Q: What surface of the target does this binder cover?

A: It covers a patch of helices, strands and loops on a GyrI-like domain-containing protein from Bacillus, where aromatic and aliphatic side chains mix with charged ones. The 67-residue minibinder meets it mainly through its first helix, with support from the second. All structures and binding effects here are inferred by computation, not observed.

Q: These are the starting sequences.

Target: MDIKKIEKCGFTGVGFTQTVTFKEARAKKLHGIIRRLRNRYGEISGIREDRGMWAISNHQGGEGFTFYILMETDGRADTLPEGMISFQVPPQTYAHTWHPRHELPEATYQKAYQWVRDQGYEVNTEAFTHMEFYPMNQDLNEPEFDIYIPVTSEKTH

Binder: LTEEERFMYSLLYKNMFAFAYHVIEAAKKKKEAGDDDDEEETKKRVKFAKKAFKLALEDYLKAMAAN

Here is the predicted structure of the unmutated complex.
Amino acid sequence: MDIKKIEKCGFTGVGFTQTVTFKEARAKKLHGIIRRLRNRYGEISGIREDRGMWAISNHQGGEGFTFYILMETDGRADTLPEGMISFQVPPQTYAHTWHPRHELPEATYQKAYQWVRDQGYEVNTEAFTHMEFYPMNQDLNEPEFDIYIPVTSEKTH
Amino acid sequence: LTEEERFMYSLLYKNMFAFAYHVIEAAKKKKEAGDDDDEEETKKRVKFAKKAFKLALEDYLKAMAAN
């Protein structure tokens, strides 16, 4: 598994969001916002990357999370399609790796967080907890995706 | 289970893992710094985080095994 530090420019994401408690998520109160974006991304102006979707998660004080599913855009549109939101991803430094289809996601995340610690970086959750890039038309039963964990730009150890 | 439902179980699991990681790491930093003036509350949060992660993993594994 190849894990490396990268710096990424910010972007404007357009799509859907849902905030849930962990209890609500376990009760299957999440709904099909990924399918909704797959069906409706053609309504979005200024798409800069159409080969996949950005999935962003942020913890809500430790009792839940906000999930975003977004298309990357140029940020120029004055109006958004009905029911969609805009989210600004800031320029940040990440630990980046690829999650291969044949592994469990938790194994990839465990290795990535261990790498962050071993390299002397710290996780940076100021903007969000983690970000993933999902190819648009893959089989989600055995997904492959990029993982981006926000980290400090400089080593702290 | 539909493709999206499986993905949503995986999403729940990933978020619970990240949550547990952060709670446990924060507790370790407090202990190492000797700045744990509410040790019982910290223990409660760690216990909750570990339980939440375990339940999410069990839900995910059950969903995968059903196929």
């Amino acid at each position: 598994m190849d894990i490396k530090k990268i710096e990424k420019c910010g972007f404007t994401g357009v799509g859907f969001t849902q905030t849930v408690t962990f209890k609500e998520a376990r009760a299957k109160k999440l709904h099909g916002i990924i399918r909704r974006l797959r069906n409706r991304y053609g309504e979005i102006s200024g798409i800069r990357e159409d080969r996949g979707m950005w999935a962003i998660s942020n913890h809500q004080g430790g009792e839940g999370f906000t999930f975003y599913i977004l298309m990357e855009t140029d940020g120029r549109a004055d109006t958004l399609p009905e029911g969609m939101i805009s989210f600004q991803v800031p320029p940040q430094t990440y630990a980046h790796t690829w999650h291969p289809r044949h592994e469990l996601p938790e194994a990839t995340y465990q290795k990535a967080y261990q790498w962050v610690r071993d390299q002397g970086y710290e996780v940076n959750t100021e903007a969000f907890t983690h970000m993933e890039f999902y190819p648009m038309n893959q089989d989600l039963n055995e997904p492959e995706f990029d993982i981006y964990i926000p980290v400090t730009s400089e080593k702290t150890h | 289970l539909t493709e999206e439902e499986r993905f949503m179980y995986s999403l729940l699991y990933k978020n619970m893992f990240a949550f547990a990681y952060h709670v446990i790491e924060a507790a370790k930093k407090k202990k190492e710094a000797g700045d744990d003036d509410d040790e019982e509350e910290t223990k409660k949060r760690v216990k909750f985080a570990k339980k939440a992660f375990k339940l999410a993993l069990e839900d995910y594994l059950k969903a995968m095994a059903a196929n």

Each step is compared with the baseline, the best binder so far. What does H22Y do in the first helix?

A: It ranks about the same. The binder's His22 rests against the target's Val123 and Thr125, whereas tyrosine only grazes the target's His59 and Thr125. The larger ring finds no snug fit, and histidine stays.

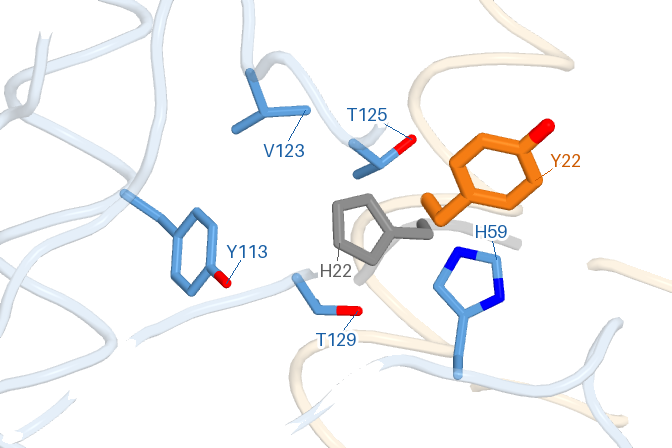
H22Y near the target's His59, Val123 and Thr125, with the old side chain gray, the new one orange and target residues blue. Only one of the repeated predictions is pictured each time, with dashes for its possible hydrogen bonds; a bond that most other predictions lack is treated as absent in the text.

Q: What about A18W, a turn earlier?

A: Predicted binding is essentially unchanged. Alanine hardly reaches the target's His59, Tyr113, Thr129 and His130. Tryptophan presses against these and Thr125 and hydrogen-bonds to Tyr113, while the binder's His22 loses the target's Val123. The added contact brings no net benefit, so it is not kept.

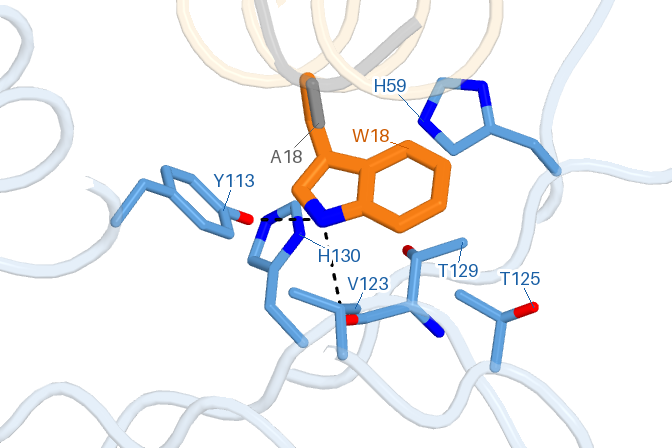
A18W among the target's His59, Tyr113, Thr125, Thr129 and His130.

Q: And R6K, near the start of that helix?

A: The modelled interface holds level. Lysine preserves the positive charge and the hydrogen bond to the target's loop residue Asn141, though with less packing. Either side chain seems adequate, and arginine remains.

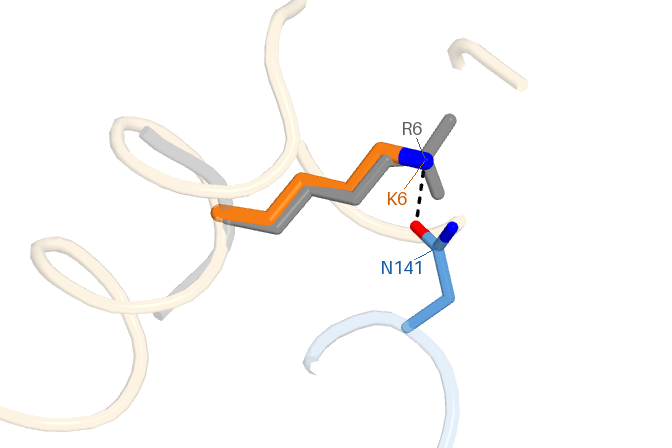
R6K beside the target's Asn141.

Q: How does A18V fare?

A: It ranks far better and becomes the baseline. Where alanine made only glancing contact, valine nestles against the target's Tyr109, Tyr113 and His130. Contacts also shift along the helix, with the binder's Met8 gaining the target's Ile34 and Leu12 gaining the target's Phe65. Since tryptophan brought no gain, the likely lesson is fit: a compact, branched hydrophobic group suits this aromatic hollow.

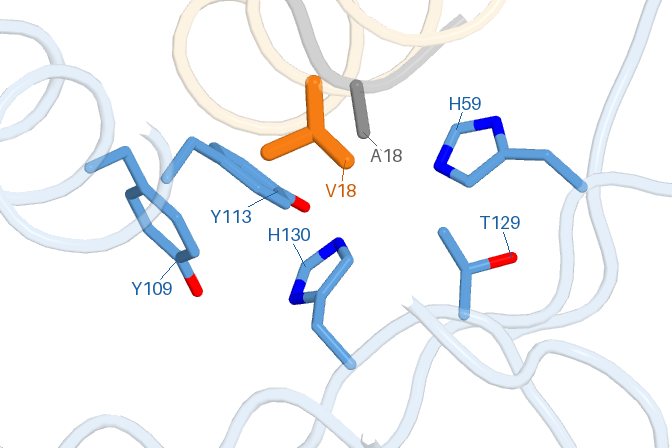
A18V with the target's Tyr109, Tyr113 and His130.

Q: With valine in place, what does M16F do mid-helix?

A: The modelled interaction is about as strong as before. Methionine touches the target's Phe22 and Phe65; phenylalanine keeps Phe22 but exchanges Phe65 for Ala25 and Arg26. The binder's Leu12 meanwhile loses the target's Arg26 and Phe65. This looks like an even trade, and it is not adopted.

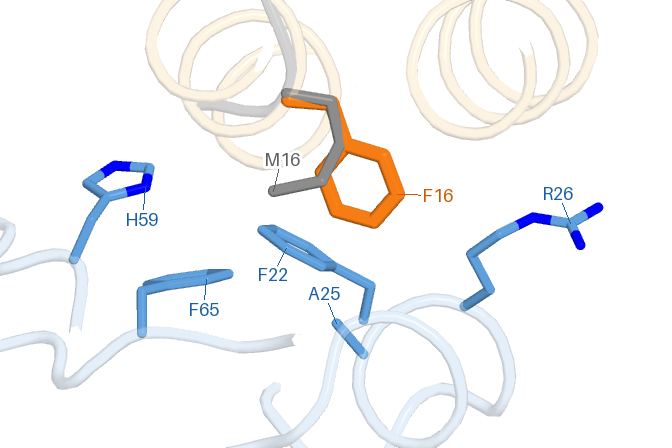
M16F near the target's Phe22, Ala25, Arg26 and Phe65.

Q: What happens with H22Y on this baseline?

A: Again the ranking hardly moves. The binder's His22 now lies against the target's Tyr113, Val123 and Thr129, with a hydrogen bond to Tyr113. Tyrosine adds contact with the target's Thr125 but gives up that bond, perhaps cancelling any gain. Histidine is retained.

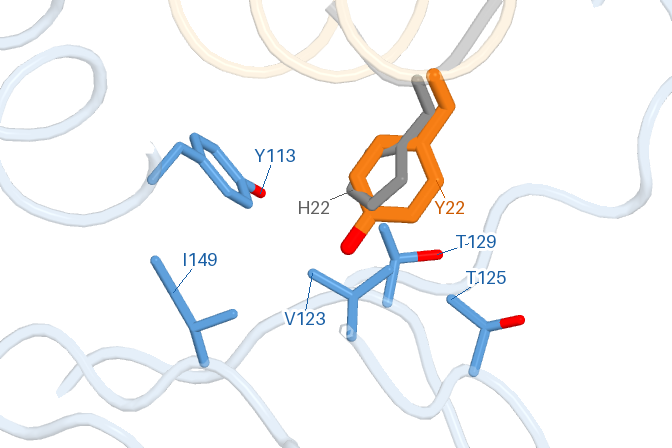
H22Y with the target's Tyr113, Val123, Thr125 and Thr129.

Q: And L12R, in the first helix?

A: That mutation is predicted to weaken binding, so it is dropped. Leucine offers a nonpolar surface to the target's Ala25, Arg26 and Phe65. Arginine loses Phe65 and brings its positive charge close to Arg26. Repulsion and poorer hydrophobic packing are both plausible causes.

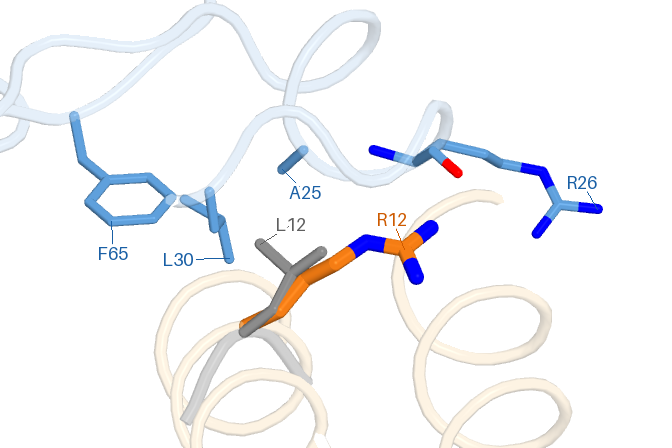
L12R near the target's Ala25, Arg26 and Phe65.

Q: What comes of F7W+H22W, toward opposite ends of that helix?

A: The modelled interface deteriorates, and neither is kept. At binder position 7, tryptophan retains phenylalanine's contacts with the target's Ile34, Tyr134 and Leu140 but loses Pro143. At position 22, it holds only the target's Val123, giving up Thr129 and Tyr113, hydrogen bond included. The bulky rings may fit poorly, though the blame cannot be assigned to either alone.

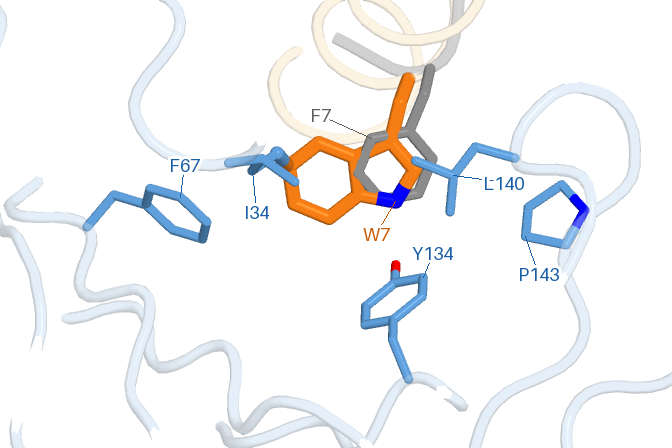
F7W among the target's Ile34, Tyr134, Leu140 and Pro143.

Q: How about L55F, in the second helix?

A: By the model, this variant is less likely to bind. Both side chains lean on the target's Arg26, so the local contact does not explain it. Among shifts elsewhere, the binder's Glu4 loses its salt bridge to the target's Arg35, which may contribute. Leucine stays.

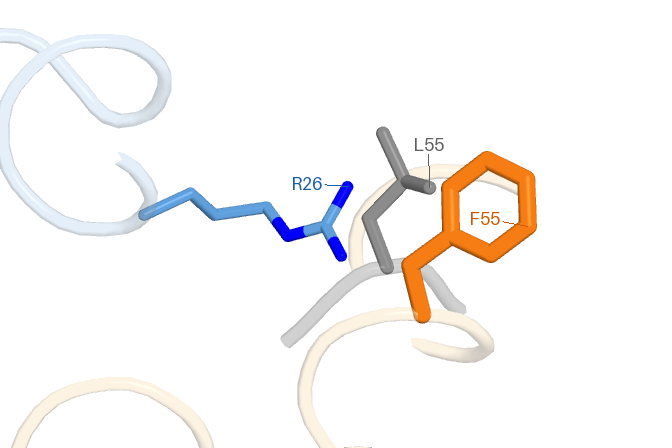
L55F beside the target's Arg26.

Q: What does E5D do, early in the first helix?

A: The modelled interaction gets stronger, making this the baseline. Glutamate only brushes the target's loop residue His31, while aspartate sits against it and forms a hydrogen bond. The charge is the same, so the shorter side chain probably places its carboxylate better for the histidine ring.

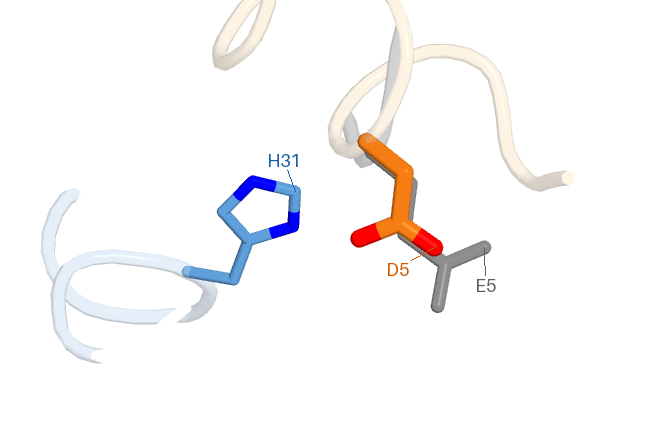
E5D beside the target's His31.

Q: With A18V+E5D carried forward, what about L55Q?

A: It ranks level with the baseline and is set aside. Glutamine lies along the target's Arg26 as leucine does. This binder position apparently tolerates a flexible polar side chain more readily than phenylalanine's rigid ring.

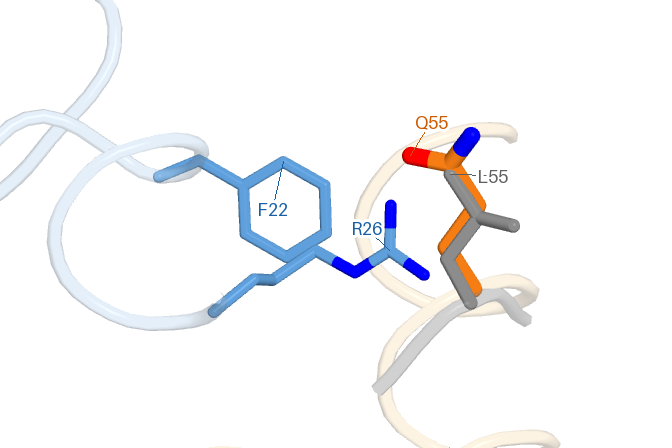
L55Q near the target's Phe22 and Arg26.

Q: And H22L?

A: There is no appreciable change in predicted binding. Leucine loses histidine's hydrogen bond to the target's Tyr113 and only skims Val123, Thr125 and Thr129, while the binder's Asn15 gains a backbone hydrogen bond to the target's His59. Histidine stays, but its contacts appear dispensable.

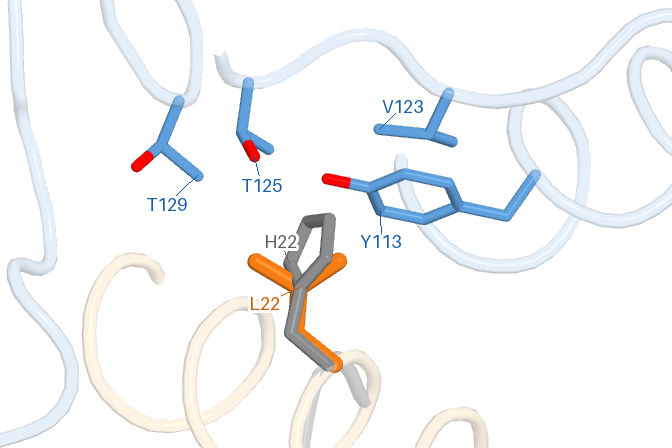
H22L with the target's Tyr113, Val123, Thr125 and Thr129.

Q: How does E4D turn out, near the binder's amino terminus?

A: The modelled interface neither improves nor deteriorates. Aspartate keeps the salt bridge to the target's Arg35, moves a hydrogen bond from the backbone of Arg35 to that of Gly32, and loses contact with Leu140. Either acid seems to serve, and glutamate remains.

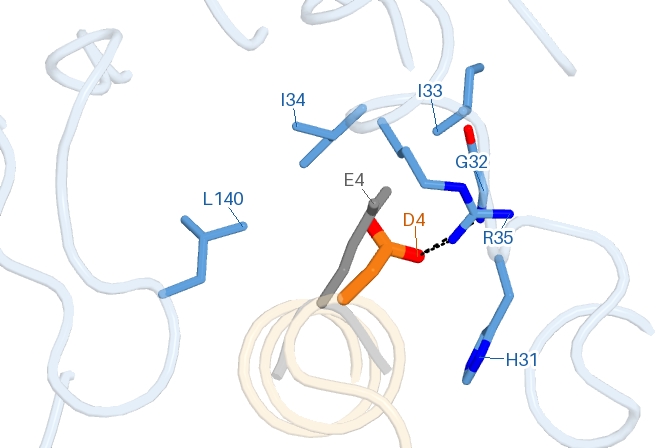
E4D near the target's Gly32, Arg35 and Leu140.

Q: What about K14N+F19E, in the middle of the first helix?

A: The pair ranks worse and is discarded. The binder's Lys14 forms a salt bridge with the target's Glu132, hydrogen-bonds to Tyr134 and runs alongside Pro105, Tyr109 and Phe145. Short, neutral asparagine keeps only Pro105. At binder position 19, glutamate maintains phenylalanine's contact with the target's His59 and adds a hydrogen bond. Losing the lysine network is the likelier cause, but neither mutation is tested alone.

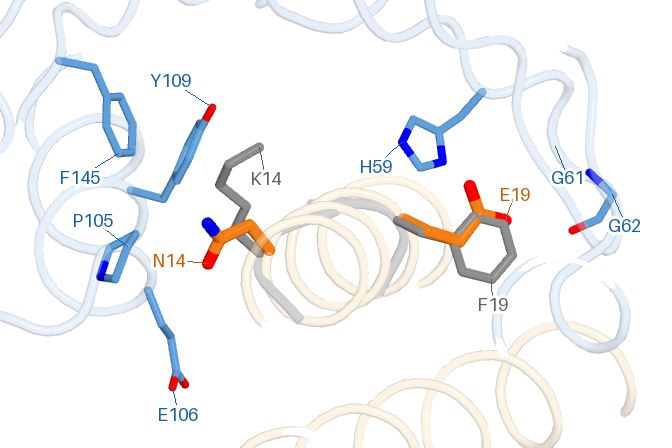
K14N+F19E with the target's His59, Pro105, Tyr109 and Phe145.

Q: And F19W+Y21L, on the same helix?

A: The design is about as likely to bind as before, by the model. Tryptophan still meets the target's His59. Leucine keeps tyrosine's contact with the target's Tyr113 but cannot supply its hydrogen bond to Arg117. The preserved packing may be enough, or opposing effects may cancel. The baseline stands.

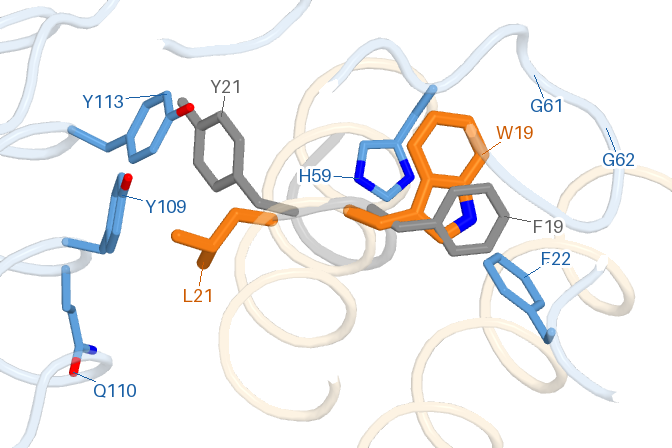
F19W+Y21L near the target's His59 and Tyr113.

Q: What does M16A+L57K do, with a mutation in each helix?

A: The modelled interface improves, and both are kept. The binder's Leu57 has no consistent target partner, whereas lysine reaches the target's Glu106 to form a salt bridge. Alanine at binder position 16 still touches the target's Phe22 but loses Phe65. Elsewhere, the binder's Asn15 and Arg45 gain hydrogen bonds to the target's His59 and Gly62 backbone, respectively. The new charge pair is a plausible explanation, though its effect cannot be separated from the alanine's.

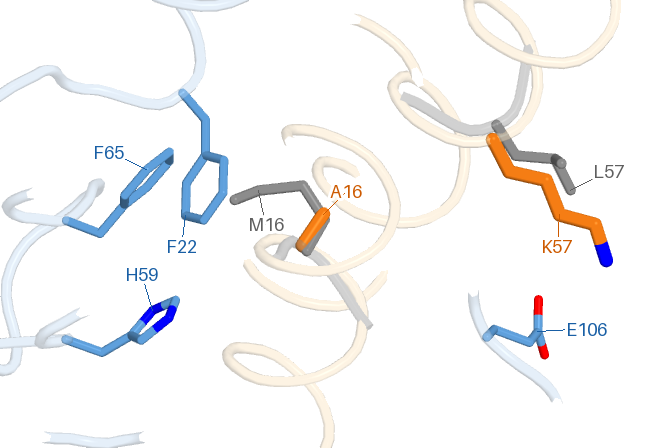
M16A+L57K with the target's Phe22, Phe65 and Glu106.

Q: Which design ranks best overall?

A: The one carrying E5D+M16A+A18V+L57K. It ranks far better than the start, and its interface is predicted with confidence.

Its sequence is: LTEEDRFMYSLLYKNAFVFAYHVIEAAKKKKEAGDDDDEEETKKRVKFAKKAFKLAKEDYLKAMAAN

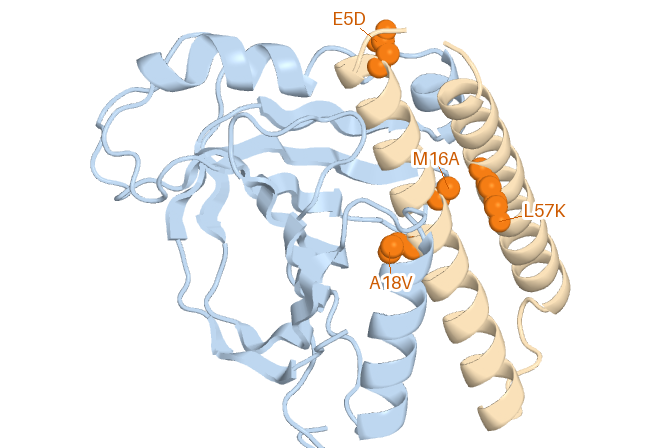
The whole final complex, with the target pale blue, the binder pale orange and side chains that differ from the start as orange spheres.

Q: So what does this target want from a binder?

A: The predictions favor a helix with well-fitted hydrophobic side chains. The clearest preference is for compact Val18 against the target's Tyr109, Tyr113 and His130. The binder's Phe7 covers the target's Ile34 and Tyr134, and its Leu12 supplies nonpolar contact beside the target's Ala25 and Arg26.

They also favor polar partners of suitable charge and reach: binder Asp5 for target His31, an acid at binder position 4 for target Arg35, and binder Lys14 for target Glu132. Binder Lys57, facing target Glu106, is favored in combination with a small Ala16.

Binder position 22 tolerates histidine, tyrosine or leucine, and position 6 takes arginine or lysine. The changes to avoid, by the model, are arginine at 12, phenylalanine at 55, and the pairs F7W+H22W and K14N+F19E. Larger aromatic side chains bring no predicted gain wherever they are tried.